# Mutating a helical minibinder against a YbjQ family protein

The target is a YbjQ family protein from a Tissierellia bacterium, or possibly one domain of it.

Target sequence: MIFTKNPYDPELYEHMGLFFDSAVFTSSIQSDLAVLTKSFRTDNIEEYEAMMAKQYKKLYDKIQMKLEAQGCDGLFNTAFHTEVLYAGTILLYVSGDKVKRL

The site lies mostly on β-strands. It offers hydrophobic and aromatic side chains, including L18, F20, V24, L85, Y86, L91 and Y93, interspersed with polar ones such as S22, H81, E83 and S95. The binder has 94 residues and meets this surface with its first two helices.

Starting binder: SPEEPEKRFEELEEAVDRMQELLERVAEKMEGNPNTQEVVELLKRIFALLVRGNLNMKEVMEKFEEIVDRFLEKYPKDGEAAVEELERIVKELQ

Structure prediction before any mutation:
């Protein structure tokens, strides 16, 4: 399964349509950081980054399962957005072009 | 109360699922239009801004569904006009 920000080559891939998916999650780490903005700590940042990496991996694993079920070989032109909606609550959004190898 | 944040998150999860369904309808109605991805992205942005600006998920979904329905009725074939209108709405909500 190929995930890339690059456009696909229409001589190598068939466009299977637009794809998009989202996930929302809550985190006490993010909520605690929003409350303690003036008492910033380095280990809180590392824990926040690890939590974010876990959630991105979870979303990508879900997307891969959906693309495999649709007979796709990749997602090209990927766009990624992370939105803090309110303290402790984050929306992840991924879009791109579904493709299949010719 | 401690129950209110958890209830709001559960309502947000349901709203995100409903948003996904509406955006899939938009993408389906705009099939083949080169502006489809930008329209979907702008609508997602509008959803996020509505959540930030509102305390009630029912109100967020009512406003979001109204925006989606209006665009599906008025701009299904004119992707450039849809982008212009959605950009205007984003600016108003910011």
């Amino acid at each position: 399964m190929i995930f890339t920000k690059n456009p696909y080559d229409p001589e190598l891939y068939e466009h299977m349509g637009l794809f998009f998916d989202s996930a929302v999650f809550t985190s006490s780490i993010q909520s605690d950081l929003a409350v303690l903005t003036k008492s910033f700590r380095t280990d809180n940042i590392e824990e926040y980054e690890a939590m974010m990496a876990k959630q991105y991996k979870k979303l990508y694993d879900k997307i891969q399962m959906k693309l495999e079920a649709q007979g796709c070989d990749g997602l090209f032109n990927t766009a990624f957005h992370t939105e803090v909606l309110y303290a402790g609550t984050i929306l992840l959004y991924v879009s791109g072009d579904k493709v299949k190898r010719l | 109360s401690p129950e209110e944040p958890e209830k709001r998150f559960e309502e947000l999860e349901e709203a995100v699922d409903r948003m996904q369904e509406l955006l899939e309808r938009v993408a389906e109605k705009m099939e083949g239009n080169p502006n489809t991805q930008e329209v979907v992205e702008l609508l997602k942005r509008i959803f996020a801004l509505l959540v930030r600006g509102n305390l009630n998920m029912k109100e967020v979904m009512e406003k979001f569904e109204e925006i989606v329905d209006r665009f599906l009725e008025k701009y299904p074939k004119d992707g450039e006009a849809a982008v212009e209108e959605l950009e205007r709405i984003v600016k108003e909500l910011q």

All structures and outcomes here are computed, with changes in binding inferred from models of the complex and never measured. Each candidate is built on the best design so far and compared with it. Mutations always refer to the binder.

## Candidate 1: E13Q+E41N

Binder E13, in helix 1, only grazes target V24, while E41, in helix 2, rests against target Y93 and hydrogen-bonds to S95. With both turned into neutral amides, computed binding is essentially unchanged, and the starting design stays.

Q13 remains peripheral, and N41 loses the hydrogen bond and hardly reaches Y93. The contacts do not explain why this costs so little.

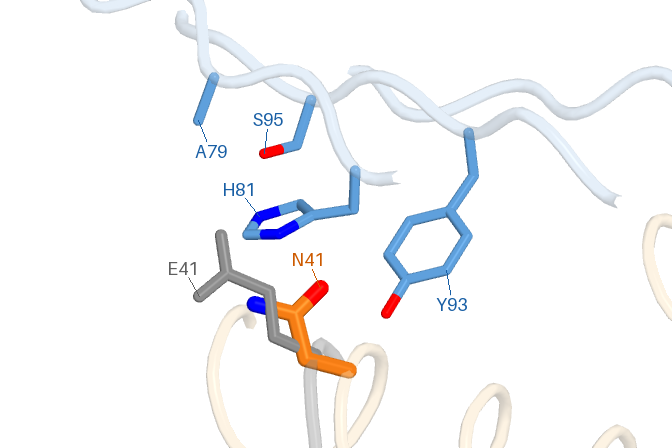
E41N near target A79, H81, Y93 and S95, with the old side chain gray, the new one orange and target residues blue. These views use one predicted model apiece and draw its polar contacts as dashes; only those that persist from model to model count as bonds in the text.

## Candidate 2: R52W

R52, in helix 2, forms a salt bridge with target E83, hydrogen-bonds to the V84 backbone and lies against L85. Tryptophan brings a large predicted loss and is discarded.

The model finds no reliable binding arrangement. A broad, rigid ring may not fit where a flexible chain does.

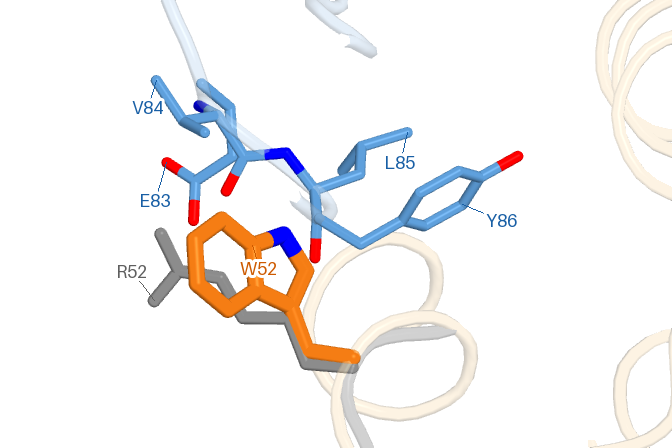
R52W laid onto the earlier design's pose, beside target E83, V84, L85 and Y86.

## Candidate 3: E24F+A27I

Binder E24 and A27, about a turn apart in helix 1, both touch target F20. When both become larger hydrophobic residues, predicted affinity falls sharply, so neither is kept.

The binder cannot be placed with confidence. Crowding around target F20 is plausible, though either mutation could be responsible.

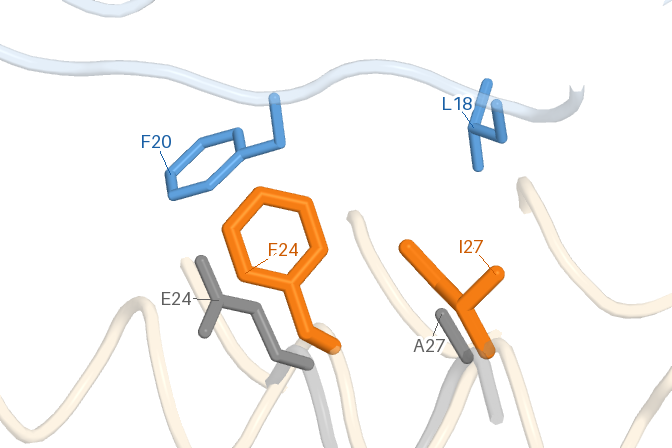
E24F and A27I with target L18 and F20.

## Candidate 4: L23P

Binder L23 also leans on target F20 from helix 1. The proline variant is far inferior by the score and is dropped.

No dependable complex emerges. Proline lacks the backbone NH needed for helical hydrogen bonding, so it probably distorts the helix as well as removing leucine's contact.

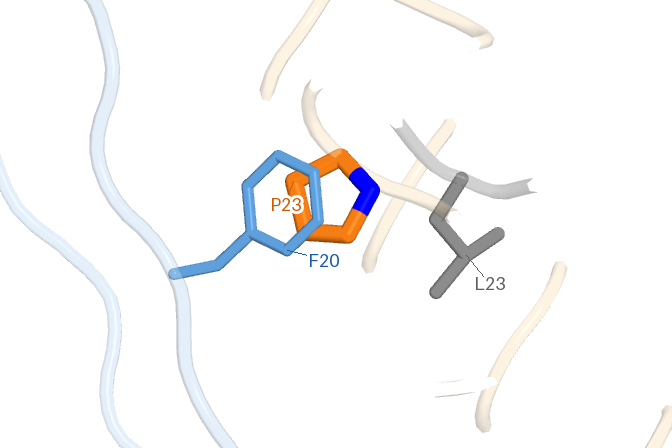
L23P superimposed on the earlier pose, next to target F20.

## Candidate 5: R52M

Methionine now replaces the arginine that engages target E83, V84 and L85. The predicted effect is about neutral, and R52 stays.

M52 keeps the contact with L85 but makes neither polar interaction. The salt bridge therefore seems dispensable, and tryptophan's trouble more likely comes from its shape than from the missing charge.

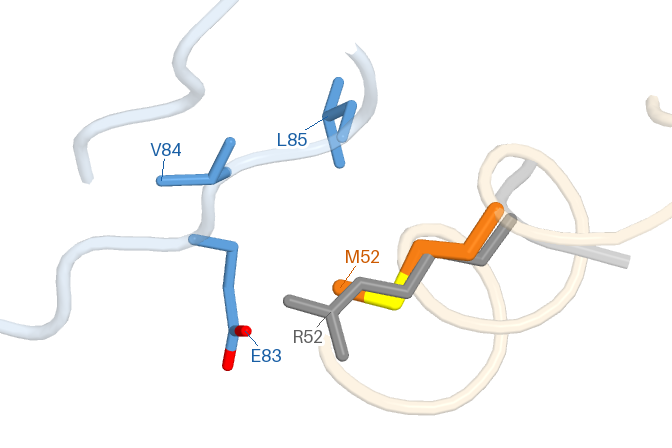
R52M alongside target E83, V84 and L85.

## Candidate 6: E13F+Q20L

Binder E13 sits at the fringe near target V24. Q20, further along helix 1, touches target F20 and hydrogen-bonds to its backbone. Computed binding goes down steeply, and the pair is set aside.

With the binder's placement uncertain, there are no trustworthy new contacts to read. This candidate alone cannot separate the two mutations.

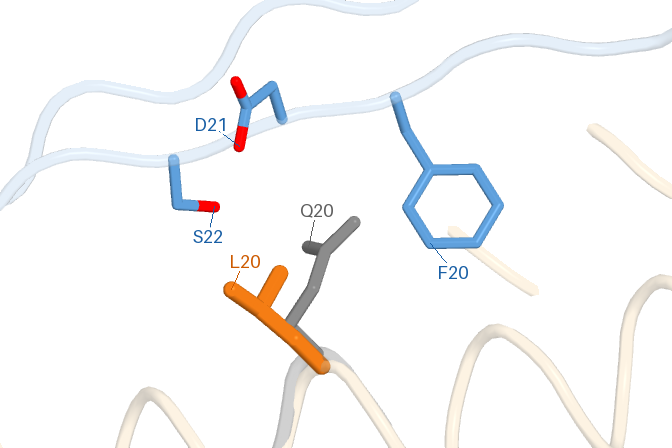
Q20L overlaid on the earlier pose, with target F20, D21 and S22.

## Candidate 7: A48G

A48, in helix 2, sets its methyl group against target E83. Removing that group has a strongly negative predicted effect, so alanine remains.

The model no longer settles on a convincing complex. Glycine both gives up the contact and favors helices much less than alanine does, and either could matter.

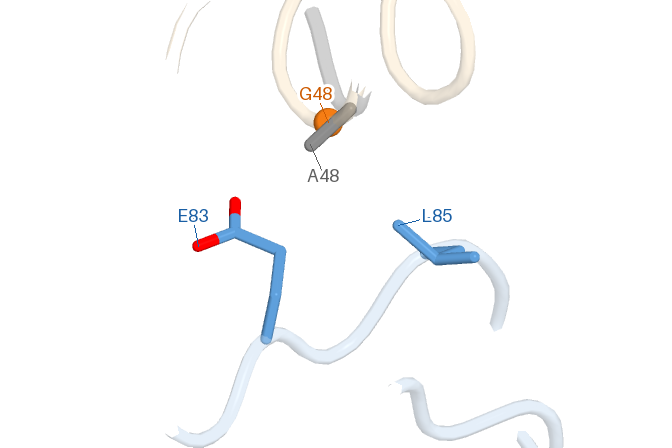
A48G close to target E83 and L85.

## Candidate 8: F9V+Q37P

Binder F9, in helix 1, spans target V24, F25, T26 and T89. Q37, in helix 2, touches target L18 and hydrogen-bonds to S95. The result is a large predicted loss, and both mutations are left behind.

No credible docking is found. Valine cannot cover as much surface as phenylalanine, and proline cannot supply glutamine's hydrogen bond, so there are two possible causes.

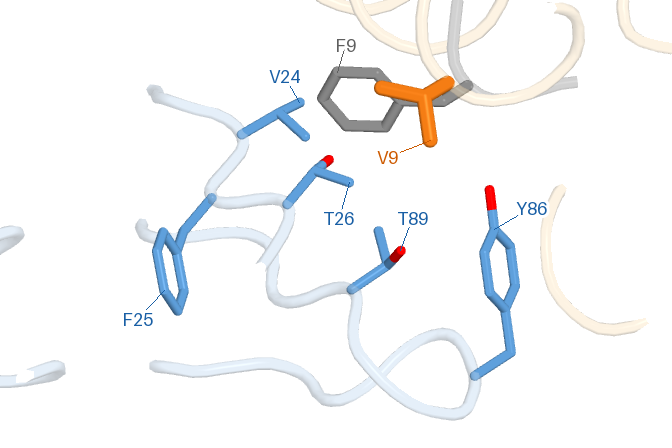
F9V with target V24, F25, T26, Y86 and T89.

## Candidate 9: Q20L+T36A

Binder Q20 contacts both the side chain and backbone of target F20, while T36, in helix 2, just brushes target L18. Predicted affinity rises, making this the best design so far.

Binder L20 gives up the hydrogen bond but lies across target F20, D21 and S22. A36 stays marginal, and binder V40 gains a contact with target L18. Broader packing may explain the gain, although neither mutation is isolated. Since Q20L is tolerated here, suspicion for candidate 6 shifts toward E13F.

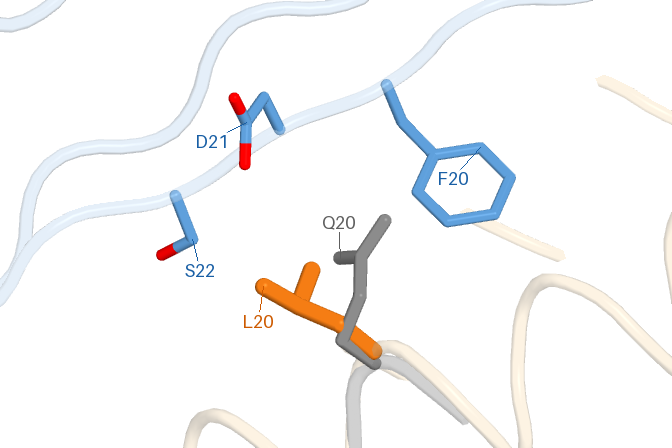
Q20L against target F20, D21 and S22.

## Candidate 10: E13L+L20R

Binder E13 is still barely in reach of target V24, and the new L20 covers target F20, D21 and S22. This candidate is inferior by the score and is not retained.

L13 adds no real contact, and binder R20 touches only target F20. Binder K44 picks up target L91 as V16 loses it. Arginine may suit this patch less well than leucine, though E13L could contribute.

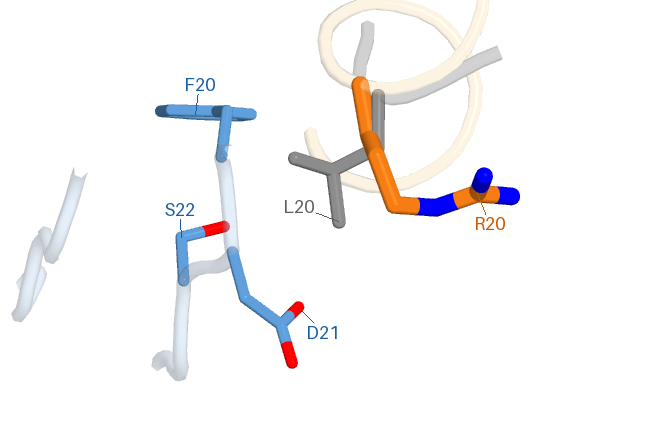
L20R facing target F20, D21 and S22.

## Candidate 11: E41N

In the best design so far, binder E41 hydrogen-bonds to target S95. Shortened to asparagine, it yields a predicted gain, and the mutation is carried forward.

N41 keeps that bond, adds one to target Y93, and nestles against H81 and Y93. An amide can both donate and accept hydrogen bonds, which likely suits these neighbors. Candidate 1 shows neither the gain nor these bonds, so the surrounding sequence appears to matter.

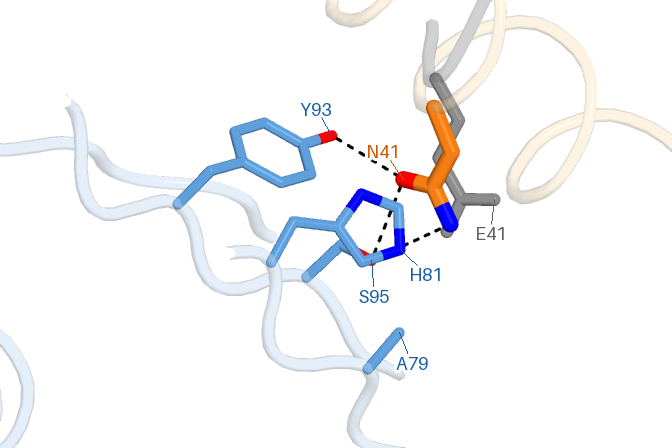
E41N among target A79, H81, Y93 and S95.

## Candidate 12: E13F+V16I

Binder E13 skims target V24, and V16, a turn along helix 1, contacts both V24 and L91. Enlarging the two sends computed binding far down, and neither is adopted.

The predicted placement is unreliable. Both candidates containing E13F behave this way, which suggests that an aromatic ring is unwelcome there, but V16I is not cleared.

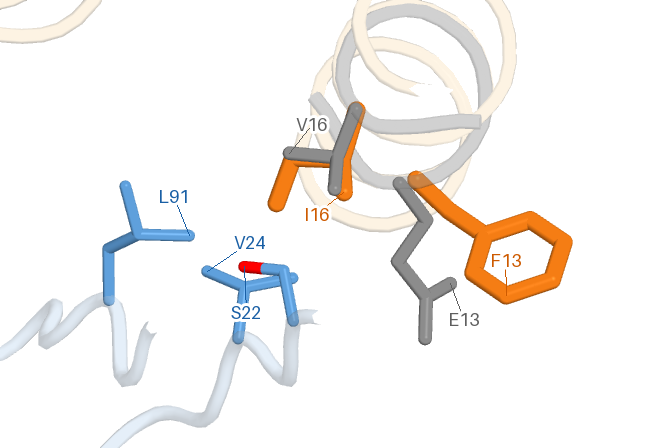
E13F and V16I laid onto the earlier pose, near target S22, V24 and L91.

## Candidate 13: R8L+K44F

R8, early in helix 1, rests on target Y86. K44, in helix 2, touches target H81 and Y93, hydrogen-bonds to H81 and forms a salt bridge with E83. The predicted effect is positive, and both mutations join the best design so far.

L8 keeps the Y86 contact, while F44 lies against target H81, E83, L91 and Y93. Binder F47 and L55 now reach target L91 and Y86 respectively, although V16 loses target V24. Wider nonpolar contact seems to outweigh lysine's polar bonds, but the credit cannot be divided between the mutations.

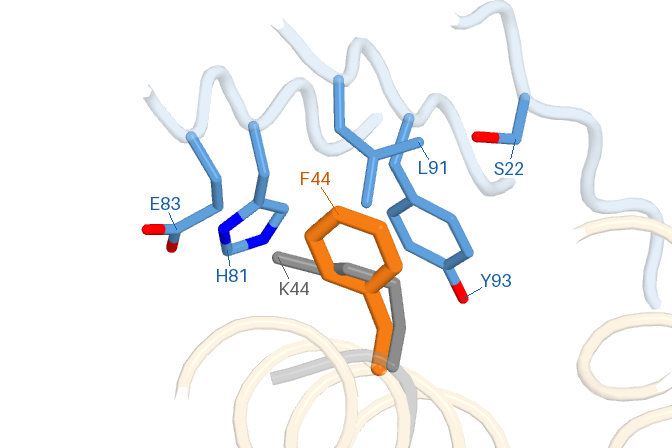
K44F amid target S22, H81, E83, L91 and Y93.

## Candidate 14: L20V+F44V

Binder L20 covers target F20, D21 and S22, and F44 covers H81, E83, L91 and Y93. With valine at both positions, predicted affinity falls, so the larger residues stay.

V20 reaches only target F20 and S22, and V44 only F20 and Y93. Other contacts reshuffle: binder E24 and A27 leave target F20, for example, while M19 meets it. The short, branched side chains probably fill this region less well.

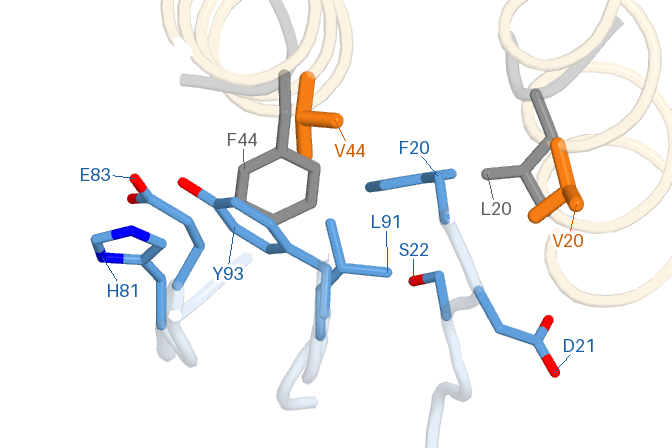
L20V and F44V with target F20, D21, S22, H81, E83, L91 and Y93.

## Candidate 15: L23R+V51I

Binder L23 touches target F20, while V51, in helix 2, sits against target L85 and Y86. By the score the pair is far inferior, and it goes no further.

R23 keeps its contact and even adds packing and a hydrogen bond with target Y93, whereas I51 loses Y86. Partly burying a charge may be costly, or isoleucine may fit poorly. An extra hydrogen bond does not guarantee a predicted gain.

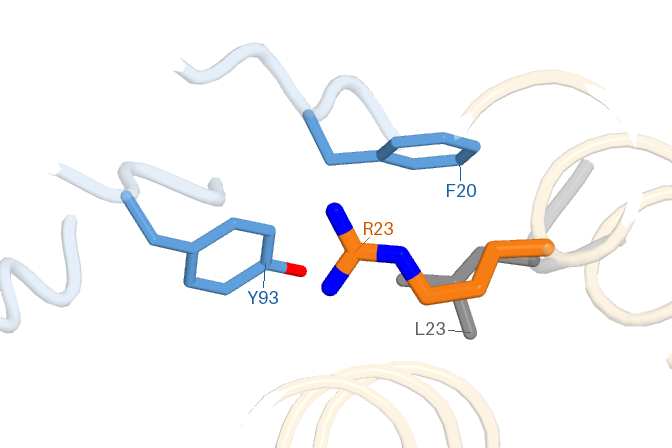
L23R beside target F20 and Y93.

## Candidate 16: R25K

Binder R25, in helix 1, has no persistent contact with the target. Lysine leaves computed binding about level, and arginine is retained.

K25 makes no lasting contact either, as might be expected when one positive side chain replaces another away from the interface.

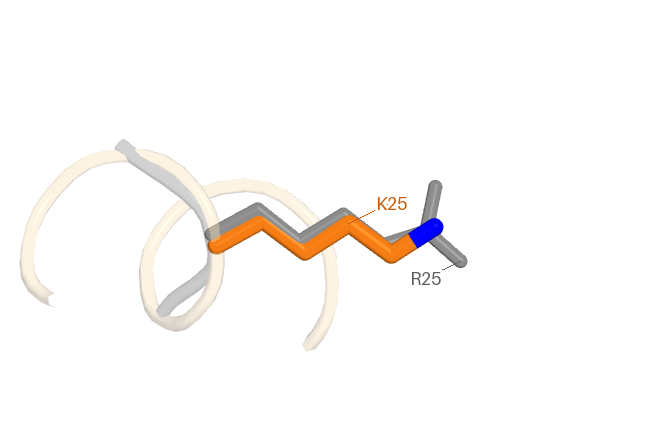
R25K, with no target residue near enough to be drawn.

## Candidate 17: A36L+V40K

In helix 2, A36 scarcely meets target L18, while V40 lies against L18 and F20. The predicted loss is large, and both mutations are discarded.

L36 now contacts L18, but K40 touches only target F20. Binder Q37 loses L18 and its hydrogen bond to the target N77 backbone, and N41 loses its bond to Y93. A charge on this hydrophobic patch, or the added bulk, may unsettle this stretch of helix.

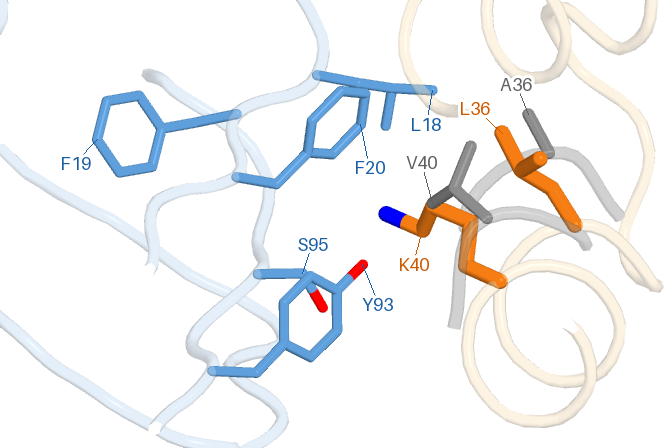
A36L and V40K near target L18, F19, F20, Y93 and S95.

## Candidate 18: V16E

Binder V16 now contacts only target L91. With glutamate in its place, computed binding goes up, and the mutation is kept.

E16 hydrogen-bonds to target S22 and the A23 backbone, and packs against A23 and V24. Its carboxylate apparently finds donors that valine cannot use. Binder Q37 engages target S95 more fully and F44 reaches target F20, while binder L20 loses D21 and S22, and N41 its bond to Y93.

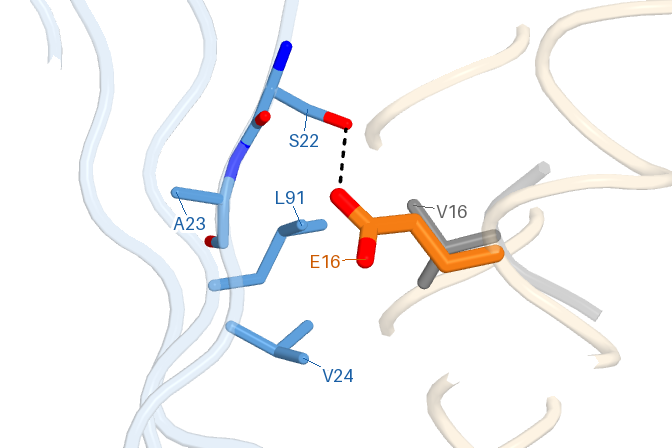
V16E with target S22, A23, V24 and L91.

## The final design

Candidate 18 is the best overall, combining R8L+V16E+Q20L+T36A+E41N+K44F. It is far superior to the start by the score, and its interface is predicted with confidence.

Final binder: SPEEPEKLFEELEEAEDRMLELLERVAEKMEGNPNAQEVVNLLFRIFALLVRGNLNMKEVMEKFEEIVDRFLEKYPKDGEAAVEELERIVKELQ

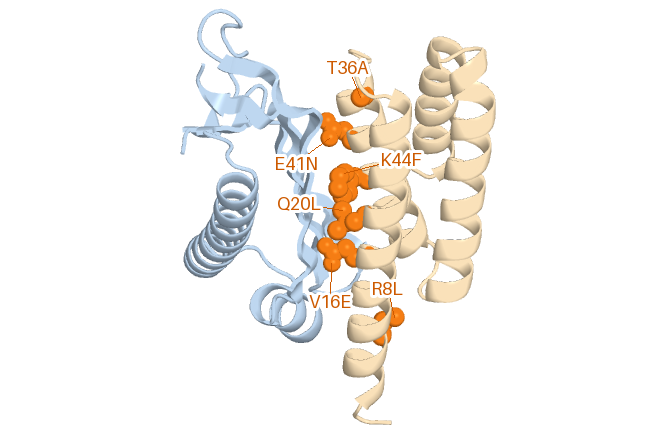
The whole final complex, with the target pale blue, the binder pale orange and side chains that differ from the start as orange spheres.

## What this target wants from a binder

The predictions favor two intact helices presenting well-fitted hydrophobic side chains. Binder L20, L23, A27, V40 and F44 gather around target F20, with F44 also reaching Y93. Binder F9 and L12 cover target V24, while L8, L12, V51 and L55 meet Y86. Several of these roles rest on modelled contacts or paired mutations alone.

Polar residues are favored where they find partners: glutamate at binder position 16 for target S22 and the A23 backbone, and amides at 37 and 41 for target S95. Position 48 prefers alanine to glycine, and 52 accepts a flexible chain, charged or not.

The predictions argue against proline at binder position 23 and tryptophan at 52. With less certainty, since the mutations come in pairs, they also disfavor positive charges at 20, 23 and 40, extra bulk at 13, 24 and 27, proline at 37, and shrinking F9, L20 or F44.